Target, a lytic transglycosylase domain-containing protein: MLTTAALFQLAMQCAPAVHPDTIHDITRTESGLNPYAIAEIVPVKGGRSRVISHLPSSKDEALKIVEAIKQKKHRYSVGLMQITSTNFPQFGVSAESMFNPCDNMTVAAKIITDCYQRGGTLQRALSCYYSGNFETGQRPESAFGNTSYVQRIGYVVPSTRAEQQTASPSSGEAPAVPSDNTVYPDSVIRGVIPAPDTTPTSIAAYPPHVVRGGLAVSSD

Starting design, a 64-residue minibinder: QSPEFQKLLEQLVEAKEAKEAAGEELQKGNATDEQRKKYEEALAKYQRRFAKLMKYMKEEKAKQ

Computed backbone of the complex, before any changes:
């Protein structure tokens, strides 16, 4: 398992278009910072899926598990940011390459960046990363204790009305934008969201660009 | 990576952990204005340390 420091260093090297804090939150949720994590997606009745987690201790064990999953013709997601097997052809990658932390993160950053440019907010970008559409990742899922993907990433409600209302780029917060096309949602509050018997909080309670996303992206 | 990079990265991770701890207090459902202010200060410190590390990295890349 990677440390937070090692992950930040990788993010700055391999995914400079995405804020390392966002990379860390996604990676923590997707794999627990484990570069060999495998999620096997097993179809069940009614168009639903069951997810089987595999946590091999080596790349060689991981590849053996992938071969077994492929024989069953199941979909699967691999590595730090859980790149799904159905996306491998469009990125020209393999399960083996996706167990490399930097290669995995590079593909994920391309997806996140595209999703953010099309979705306009971090919540929609995260949903798009998860499912290919802007809504699914915002809905509770029974397979994950009725939490949404966005909730599992760990959005925190803004701490004050001032944080929600400020339009001023106040001193000390004017972060340097490293590139013109960088997605830098660096002002989003991160934390553990309580188990949601209230879905409106996760959908509309914390617009990312008010707190985070609008500060890091050089966009129209 | 240089010793200065590692120092800046450790300071950043420390500030991230403090920010996350303060954020968890806000989620307990009866957050006070004092707890919100504490979180805002932790977030600002985290953002400053992040900017410092990014500036260092930009300057190091320019030397290569």
């Amino acid at each position: 398992m990677l440390t937070t420091a090692a992950l930040f260093q990788l993010a700055m090297q391999c995914a400079p278009a995405v804020h390392p804090d966002t990379i860390h939150d996604i990676t923590r949720t997707e794999s627990g910072l484990n570069p060999y994590a495998i999620a096997e997606i097993v179809p069940v009745k009614g168009g639903r899926s069951r997810v089987i987690s595999h946590l091999p201790s080596s790349k060689d064990e991981a590849l053996k598990i992938v071969e077994a999953i492929k024989q069953k013709k199941h979909r699967y997601s691999v590595g730090l940011m859980q790149i799904t097997s159905t996306n491998f052809p469009q990125f020209g990658v393999s399960a083996e390459s996706m167990f490399n932390p930097c290669d995995n993160m590079t593909v994920a950053a391309k997806i996140i960046t595209d999703c953010y440019q099309r979705g306009g907010t971090l919540q929609r970008a995260l949903s798009c990363y998860y499912s290919g559409n802007f809504e699914t990742g915002q809905r509770p899922e029974s397979a994950f204790g009725n939490t949404s993907y966005v909730q599992r990433i760990g959005y925190v409600v803004p701490s004050t009305r001032a944080e929600q209302q400020t339009a001023s780029p106040s001193s000390g917060e004017a972060p340097a934008v490293p590139s013109d096309n960088t997605v830098y949602p660096d002002s989003v509050i991160r934390g553990v969201i309580p188990a949601p018997d209230t879905t409106p909080t996760s959908i509309a309670a914390y617009p990312p660009h008010v707190v985070r996303g609008g500060l890091a992206v050089s966009s129209d | 990576q240089s010793p200065e990079f590692q120092k800046l990265l450790e300071q950043l991770v420390e500030a991230k952990e403090a920010k996350e701890a303060a954020g968890e207090e806000l989620q307990k459902g009866n957050a006070t204005d004092e707890q919100r202010k504490k979180y805002e200060e932790a977030l600002a410190k985290y953002q400053r340390r992040f900017a410092k590390l990014m500036k260092y990295m930009k300057e190091e890349k320019a030397k290569q």

The site centred on the target's N-terminal helices. From the binder's first helix, F5, L9, L12, V13 and K16 lay against a surface formed by target T4, A5, F8, Q9 and H24. From the second, Y46, F50, L53 and M57 met target M12, H19, P20 and D21. Charged target residues D21, D25 and R28 lined one side. All structures and binding outcomes described here were computed, and none was measured.

## Round 1: F5Y, Q6N, L43V

Following F5Y, Q6N and L43V, the complex showed impaired predicted binding. Binder Y5 rested on target Q9 as F5 had, N6 lost a faint contact with Q9, and V43 reached target I189. The binder shifted, moving its L9 from target A5 to Q9. These small changes did not identify a cause, and the starting design remained the current lead.

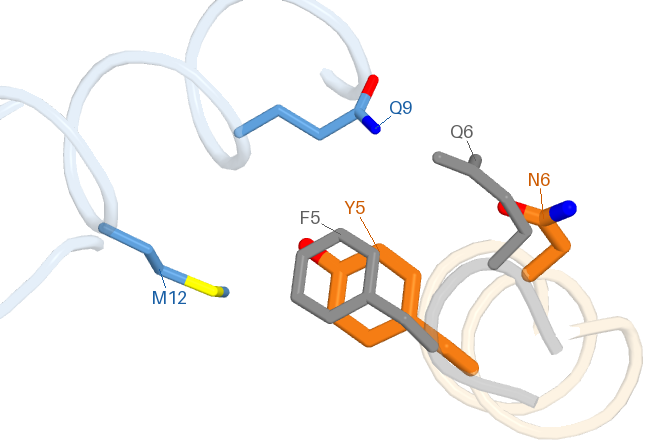
F5Y and Q6N near target Q9 and M12, with old side chains in gray, new ones in orange and target residues in blue. Throughout, dashed lines are the polar contacts of just the one model drawn; the text follows the consensus of the predictions, so the two can differ.

## Round 2: Q27E, E40Y, M57E

Q27E, E40Y and M57E together weakened predicted binding. Binder position 27 left target V192 and P194. Position 40 gave up packing and a hydrogen bond with target T160, and only grazed E163. Position 57 lost target M12, plausibly because a carboxylate is a poor partner for a nonpolar methionine. Any of these losses could have contributed, and the mutations were dropped.

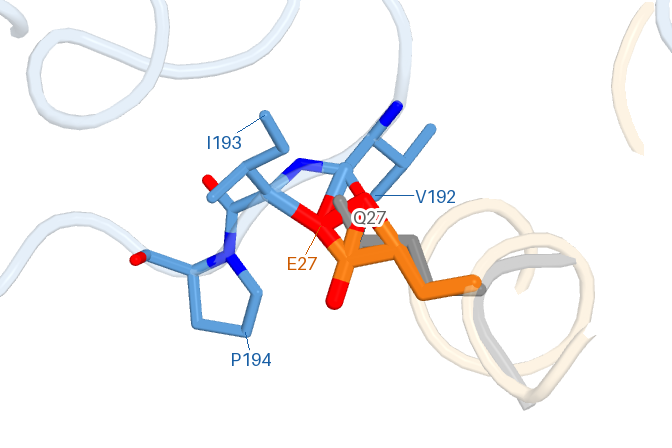
Q27E with target V192, I193 and P194, the old binder overlaid on the new pose.

## Round 3: Y39F

Given Y39F, the binder was expected to bind worse. Binder Y39 had lightly touched target I189 and R190, whereas F39 held no lasting contact, and the shifted pose brought binder Y46 onto target H19. The hydroxyl may have helped position 39 engage that loop, although the original contact was tenuous. Tyrosine was kept.

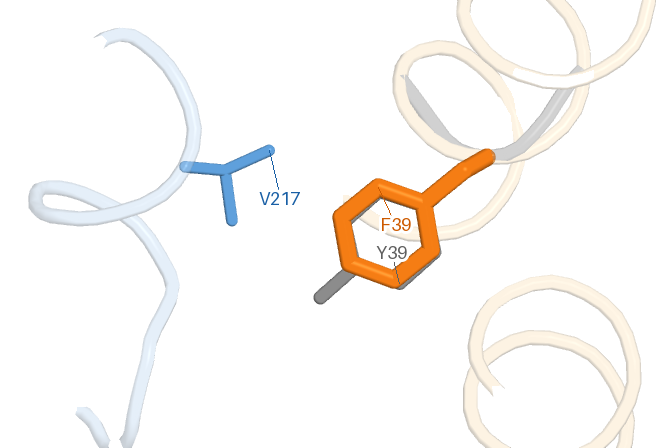
Y39F with target V217, the old binder overlaid on the new pose.

## Round 4: V13A, K16F, L26V

Where V13A, K16F and L26V were made, predicted affinity climbed. Binder F16 lost the lysine's salt bridge to target D21 but still packed against T4, F8 and H24, where an aromatic ring plausibly fitted better than a flexible, charged chain. A13 stayed on target T4 and A5, and position 26 remained away from the target.

As the pose adjusted, binder L9 reached target Q9, binder E17 hydrogen-bonded to T4, and binder Y46 met F8. No mutation was isolated, and all three were carried forward as the current lead.

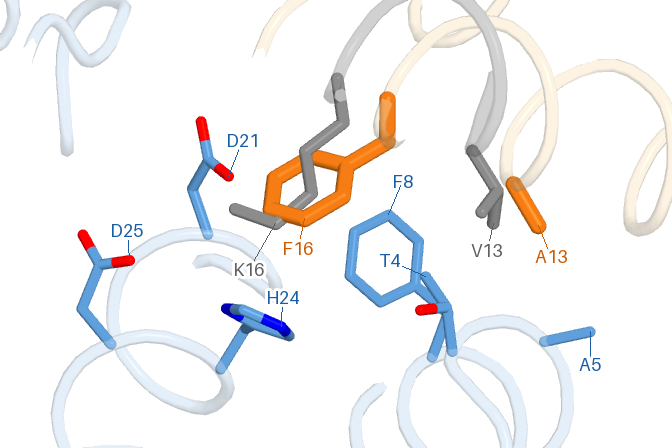
K16F and V13A beside target T4, A5, F8, D21, H24 and D25.

## Round 5: E40R

Following E40R, modelled binding was essentially unchanged. Binder E40 had no stable partner in the current lead, while R40 packed against target D180 and formed a salt bridge with it. An exposed ion pair competes with water, which may explain the lack of benefit. The mutation was not retained.

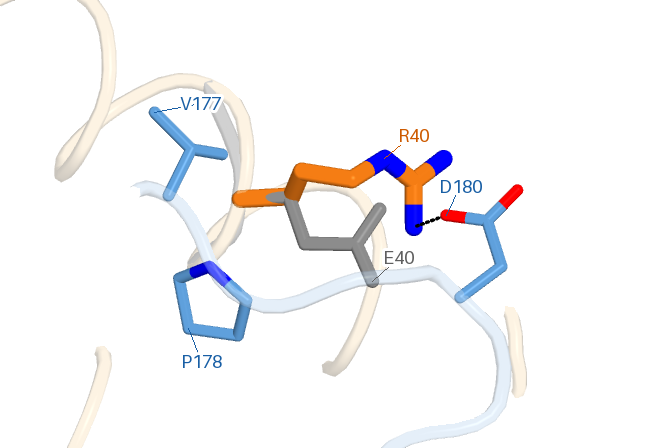
E40R near target V177, P178 and D180, the old binder overlaid on the new pose.

## Round 6: Q6R, E17D, L43F

Q6R, E17D and L43F did little to move predicted binding. Binder D17 preserved the glutamate's packing and hydrogen bond with target T4. R6 lost only a marginal contact with target Q9, and position 43 engaged the target as neither leucine nor phenylalanine. The current lead stood.

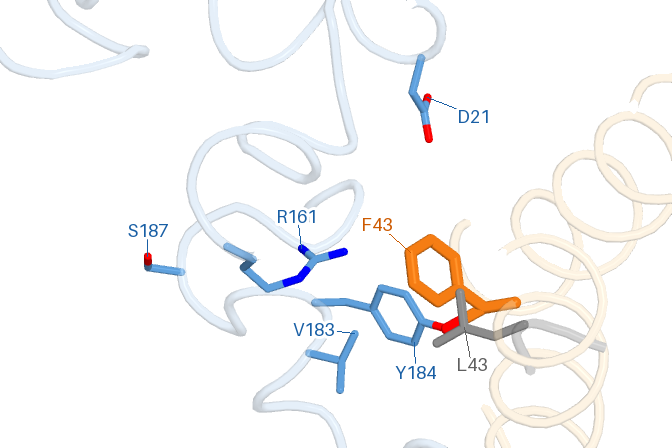
L43F with target D21, R161, V183, Y184 and S187.

## Round 7: K61A

With K61A, the binder was expected to bind about as well as before. Neither side chain contacted the target consistently. A shift in pose rearranged the surroundings of target D21, which gained a salt bridge from binder K19, came near the like charge of binder E20, and lost packing from binder Y46. K61 was kept.

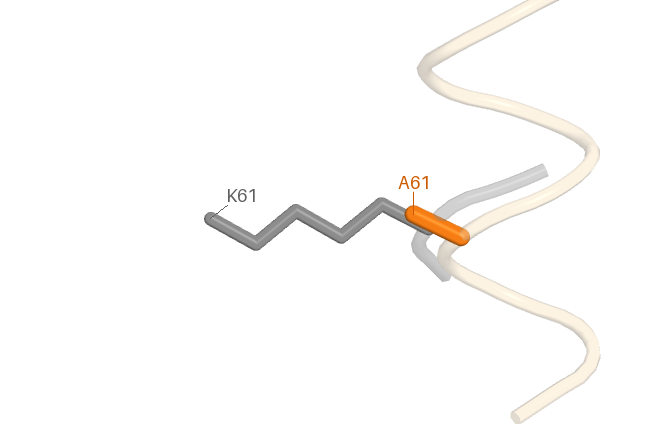
K61A, with no target residue close enough to be drawn.

## Round 8: Q11E, A13V, F50Y, M54K

Where Q11E, A13V, F50Y and M54K were introduced, computed affinity rose. The restored binder V13 reached target F8 as well as T4 and A5. Y50 kept the phenylalanine's contacts with target H19 and P20 and extended to M12, which K54 now only brushed. Position 11 stayed off the interface.

Binder K19 paired with target D21, and binder Q27 and Y46 gained target Y155 and H19, respectively. The binder lost its L9 contact with target A5, its E17 hydrogen bond to T4 and its E20 salt bridge to R28. Fuller packing at positions 13 and 50 may have outweighed these losses. The whole set became the current lead.

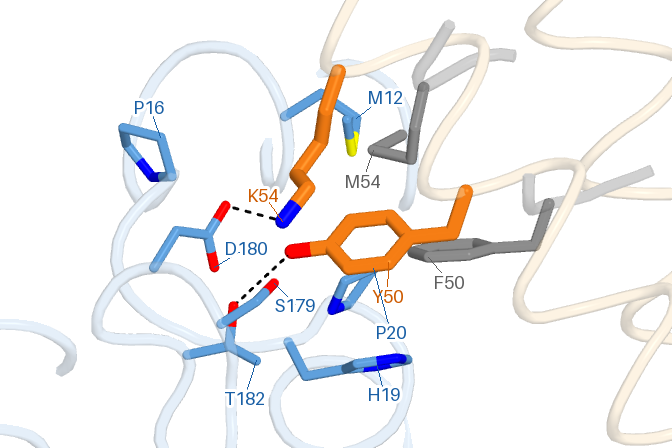
F50Y and M54K beside target M12, P16, H19 and P20.

## Round 9: F16Y, E40R, Y50F

Following F16Y, E40R and Y50F, the complex showed severely impaired predicted binding. Binder Y16 gained a hydrogen bond to target H24 but left T4. R40 found no partner, and F50 retained target M12, H19 and P20. Binder L9 and V13 both came off target F8, and L9 also left Q9, suggesting a poorly seated first helix. The cause could not be assigned to one mutation, and none was kept.

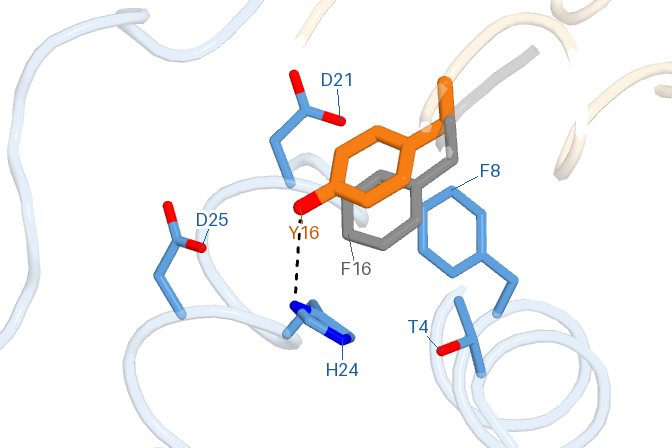
F16Y among target T4, F8, D21, H24 and D25.

## Round 10: Y50F

Y50F on its own reduced predicted binding. Binder F50 held target H19 and P20 but lost M12, while binder L9 left target F8 and binder Q27 left Y155. This isolated a benefit from the tyrosine hydroxyl, and Y50 stayed. Better packing was a possible reason, but F50 had reached M12 in round 9, so that contact did not strictly require tyrosine.

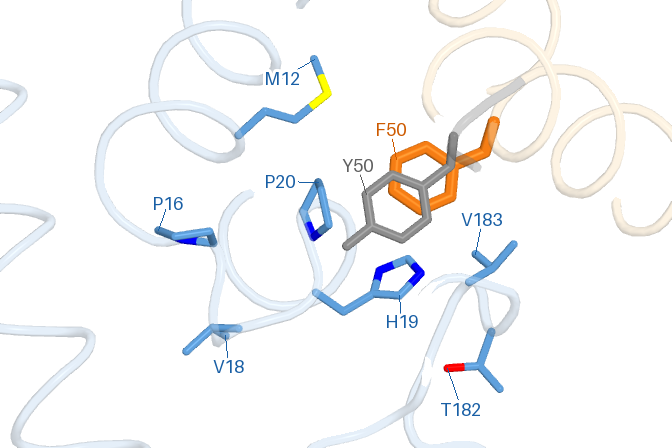
Y50F beside target M12, P16, V18, H19 and P20.

## Round 11: Y50R

Given Y50R, the binder was predicted to bind far worse. Binder R50 kept target H19 and formed a salt bridge with D186, but abandoned M12 and P20. Binder Y39 gained a hydrogen bond to the backbone of target R190, while binder L9 and V13 lost F8 and binder Q27 lost Y155. The new polar contacts apparently could not replace a ring lying against methionine and proline. The current lead was unchanged.

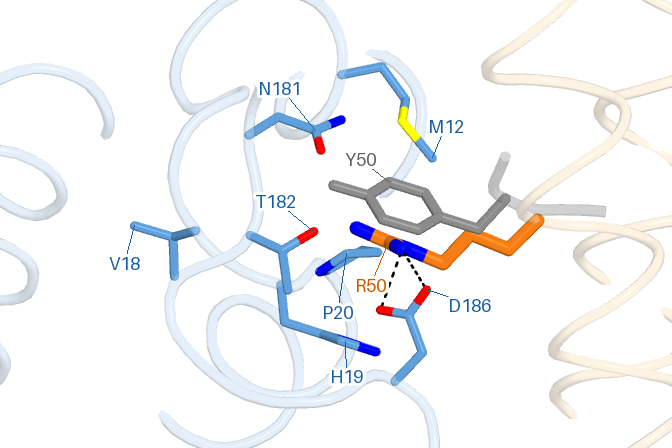
Y50R with target M12, H19, P20 and D186.

## Round 12: L12M, E20D, L43S, Y50F

Where L12M, E20D, L43S and Y50F were combined, predicted affinity slipped. Methionine at binder position 12 still packed on target F8, and D20 exchanged an unfavorable approach to target D21 for a salt bridge with R28. S43 lost target I189. As in round 10, F50 lost target M12 and binder L9 left F8. Y50F alone might have accounted for the decline, leaving the other effects unresolved. The set was discarded.

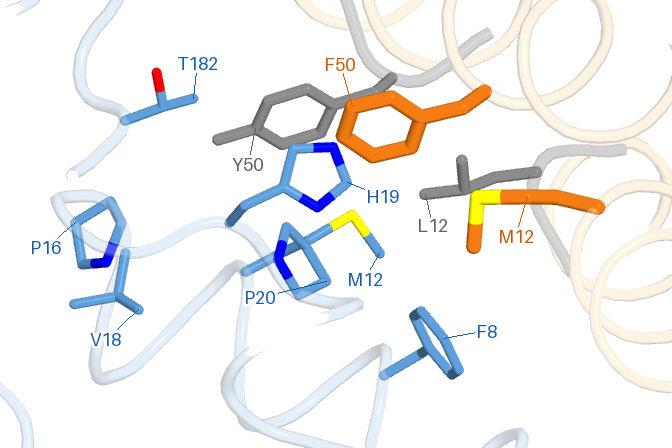
Y50F and L12M near target F8, M12, H19 and P20.

## Round 13: V13A, F16P, Y50R

Following V13A, F16P and Y50R, predicted binding deteriorated sharply. The variant could not be placed reliably on the target, so its contacts were unknown. It lacked the aromatic rings at both 16 and 50, and proline, which cannot donate a backbone hydrogen bond, probably disturbed the binder's first helix. Y50R had already fared badly alone. Nothing was carried forward.

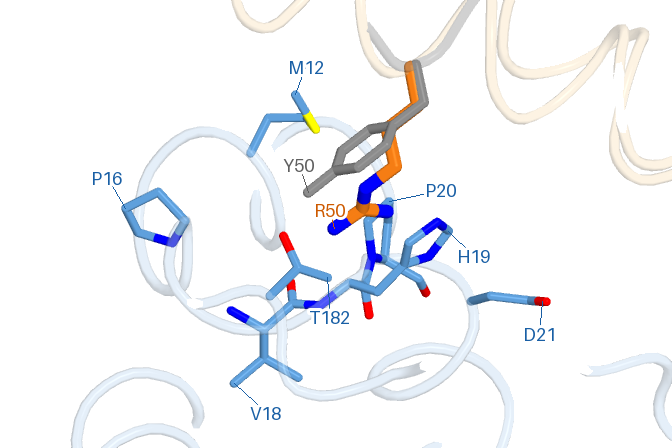
Y50R near target M12, H19, P20 and D21, the variant overlaid on the earlier design's pose.

## Round 14: Y46S

Y46S improved predicted binding. Binder Y46 had packed against target H19 and D21 and hydrogen-bonded to the D21 backbone, whereas S46 only skimmed D21. The contacts did not explain the gain. The pose shifted, so removing a bulky ring may have let neighbouring side chains settle more favorably. This variant became the current lead.

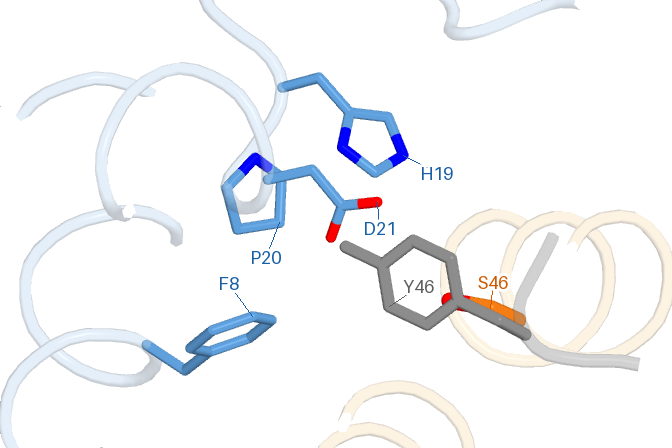
Y46S beside target F8, H19, P20 and D21.

## Round 15: Y50E

With Y50E, the binder was expected to bind much worse. Binder E50 hydrogen-bonded to target H19 but lost the tyrosine's packing on M12, H19 and P20, and it sat near the like charge of target D21. Binder L9 slid from target Q9 to A5. Since arginine had also fared badly, the missing ring was the likely common cause, perhaps compounded here by repulsion. Y50 was retained.

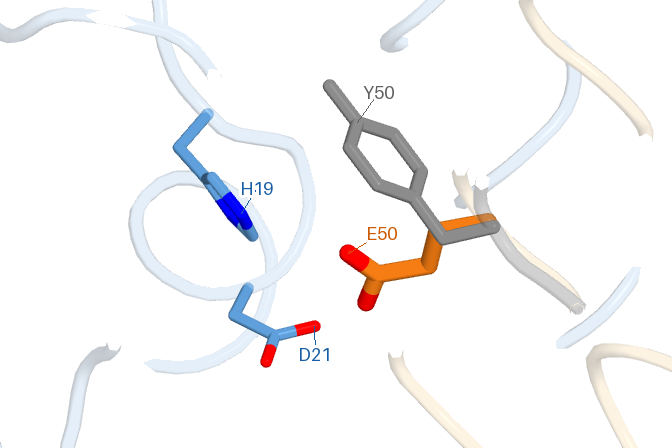
Y50E with target H19 and D21, the old binder overlaid on the new pose.

## Round 16: F16Y, G23Q, K54M, M57T

Where F16Y, G23Q, K54M and M57T were made, modelled affinity fell steeply. Binder Y16 again hydrogen-bonded to target H24, this time keeping T4 but losing D21. The shorter T57 no longer reached target M12 or Q13, and M54 only grazed M12. Position 23 remained out of contact. Changes at both 16 and 57 were plausible causes, and the current lead stood.

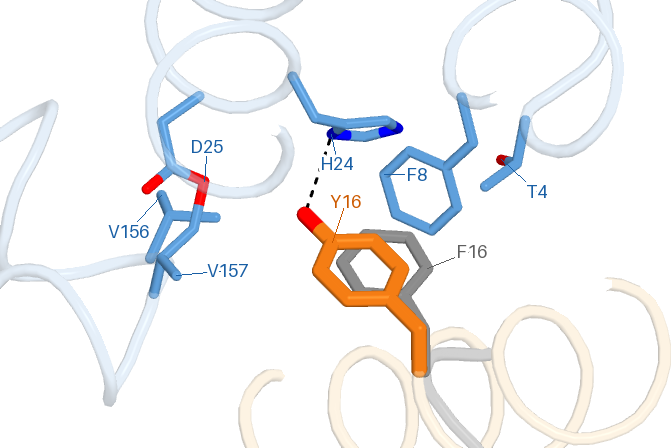
F16Y near target T4, F8, H24 and D25, the old binder overlaid on the new pose.

## Round 17: F5Y, F16Y, L43F, L53V

Following F5Y, F16Y, L43F and L53V, the complex showed greatly impaired predicted binding. Binder Y5 loosened from target Q9, only brushing it and M12. F43 lightly touched target D21 and P185, and V53 stayed on M12. Y16 kept the phenylalanine's contacts and added the hydrogen bond to target H24, so lost contacts explained little of the drop.

Every variant carrying F16Y was predicted to be far worse, hinting that a hydroxyl was poorly accommodated there, although the mutation was never tested alone. The set was not adopted.

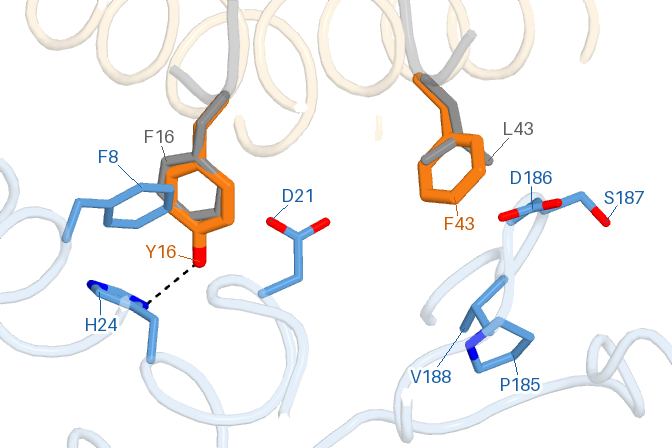
F16Y and L43F with target F8, D21, H24 and P185.

## Final design

The best design was the round 14 variant: QSPEFQKLLEELVEAFEAKEAAGEEVQKGNATDEQRKKYEEALAKSQRRYAKLKKYMKEEKAKQ

It differed from the start by Q11E, K16F, L26V, Y46S, F50Y and M54K. Its predicted binding was far better, and its interface was modelled with confidence.

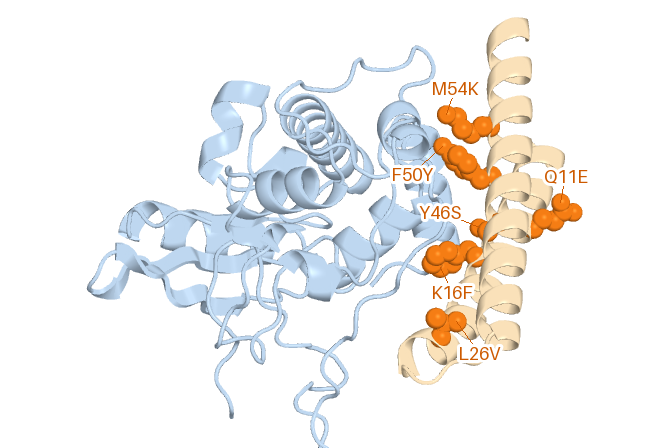
The final complex, with the target in pale blue, the binder in pale orange and side chains that differ from the start as orange spheres.

## What the target wants from a binder

The predictions favored nonpolar packing around target F8 and M12, anchored by aromatic residues at binder positions 16 and 50. Position 50 had the firmest evidence: tyrosine against target M12, H19 and P20 did better than phenylalanine and far better than arginine or glutamate. At position 16, phenylalanine against target T4, F8, D21 and H24 was favored, though only tested alongside other mutations.

Binder L9, L12 and V13 covered target F8, binder F5 rested on Q9, and binder L53 and M57 covered M12, suggesting that these positions should stay hydrophobic. At the edge, binder K19 paired with target D21, and binder Y39, preferred over phenylalanine, packed on target V188 and hydrogen-bonded to R190. At position 46, the small serine was favored over tyrosine.

The predictions argued against charge at position 50 and, less conclusively, against tyrosine or proline at 16 and polar replacements for M57. A new salt bridge or hydrogen bond was no guarantee of better predicted binding, particularly when it came at the expense of packing.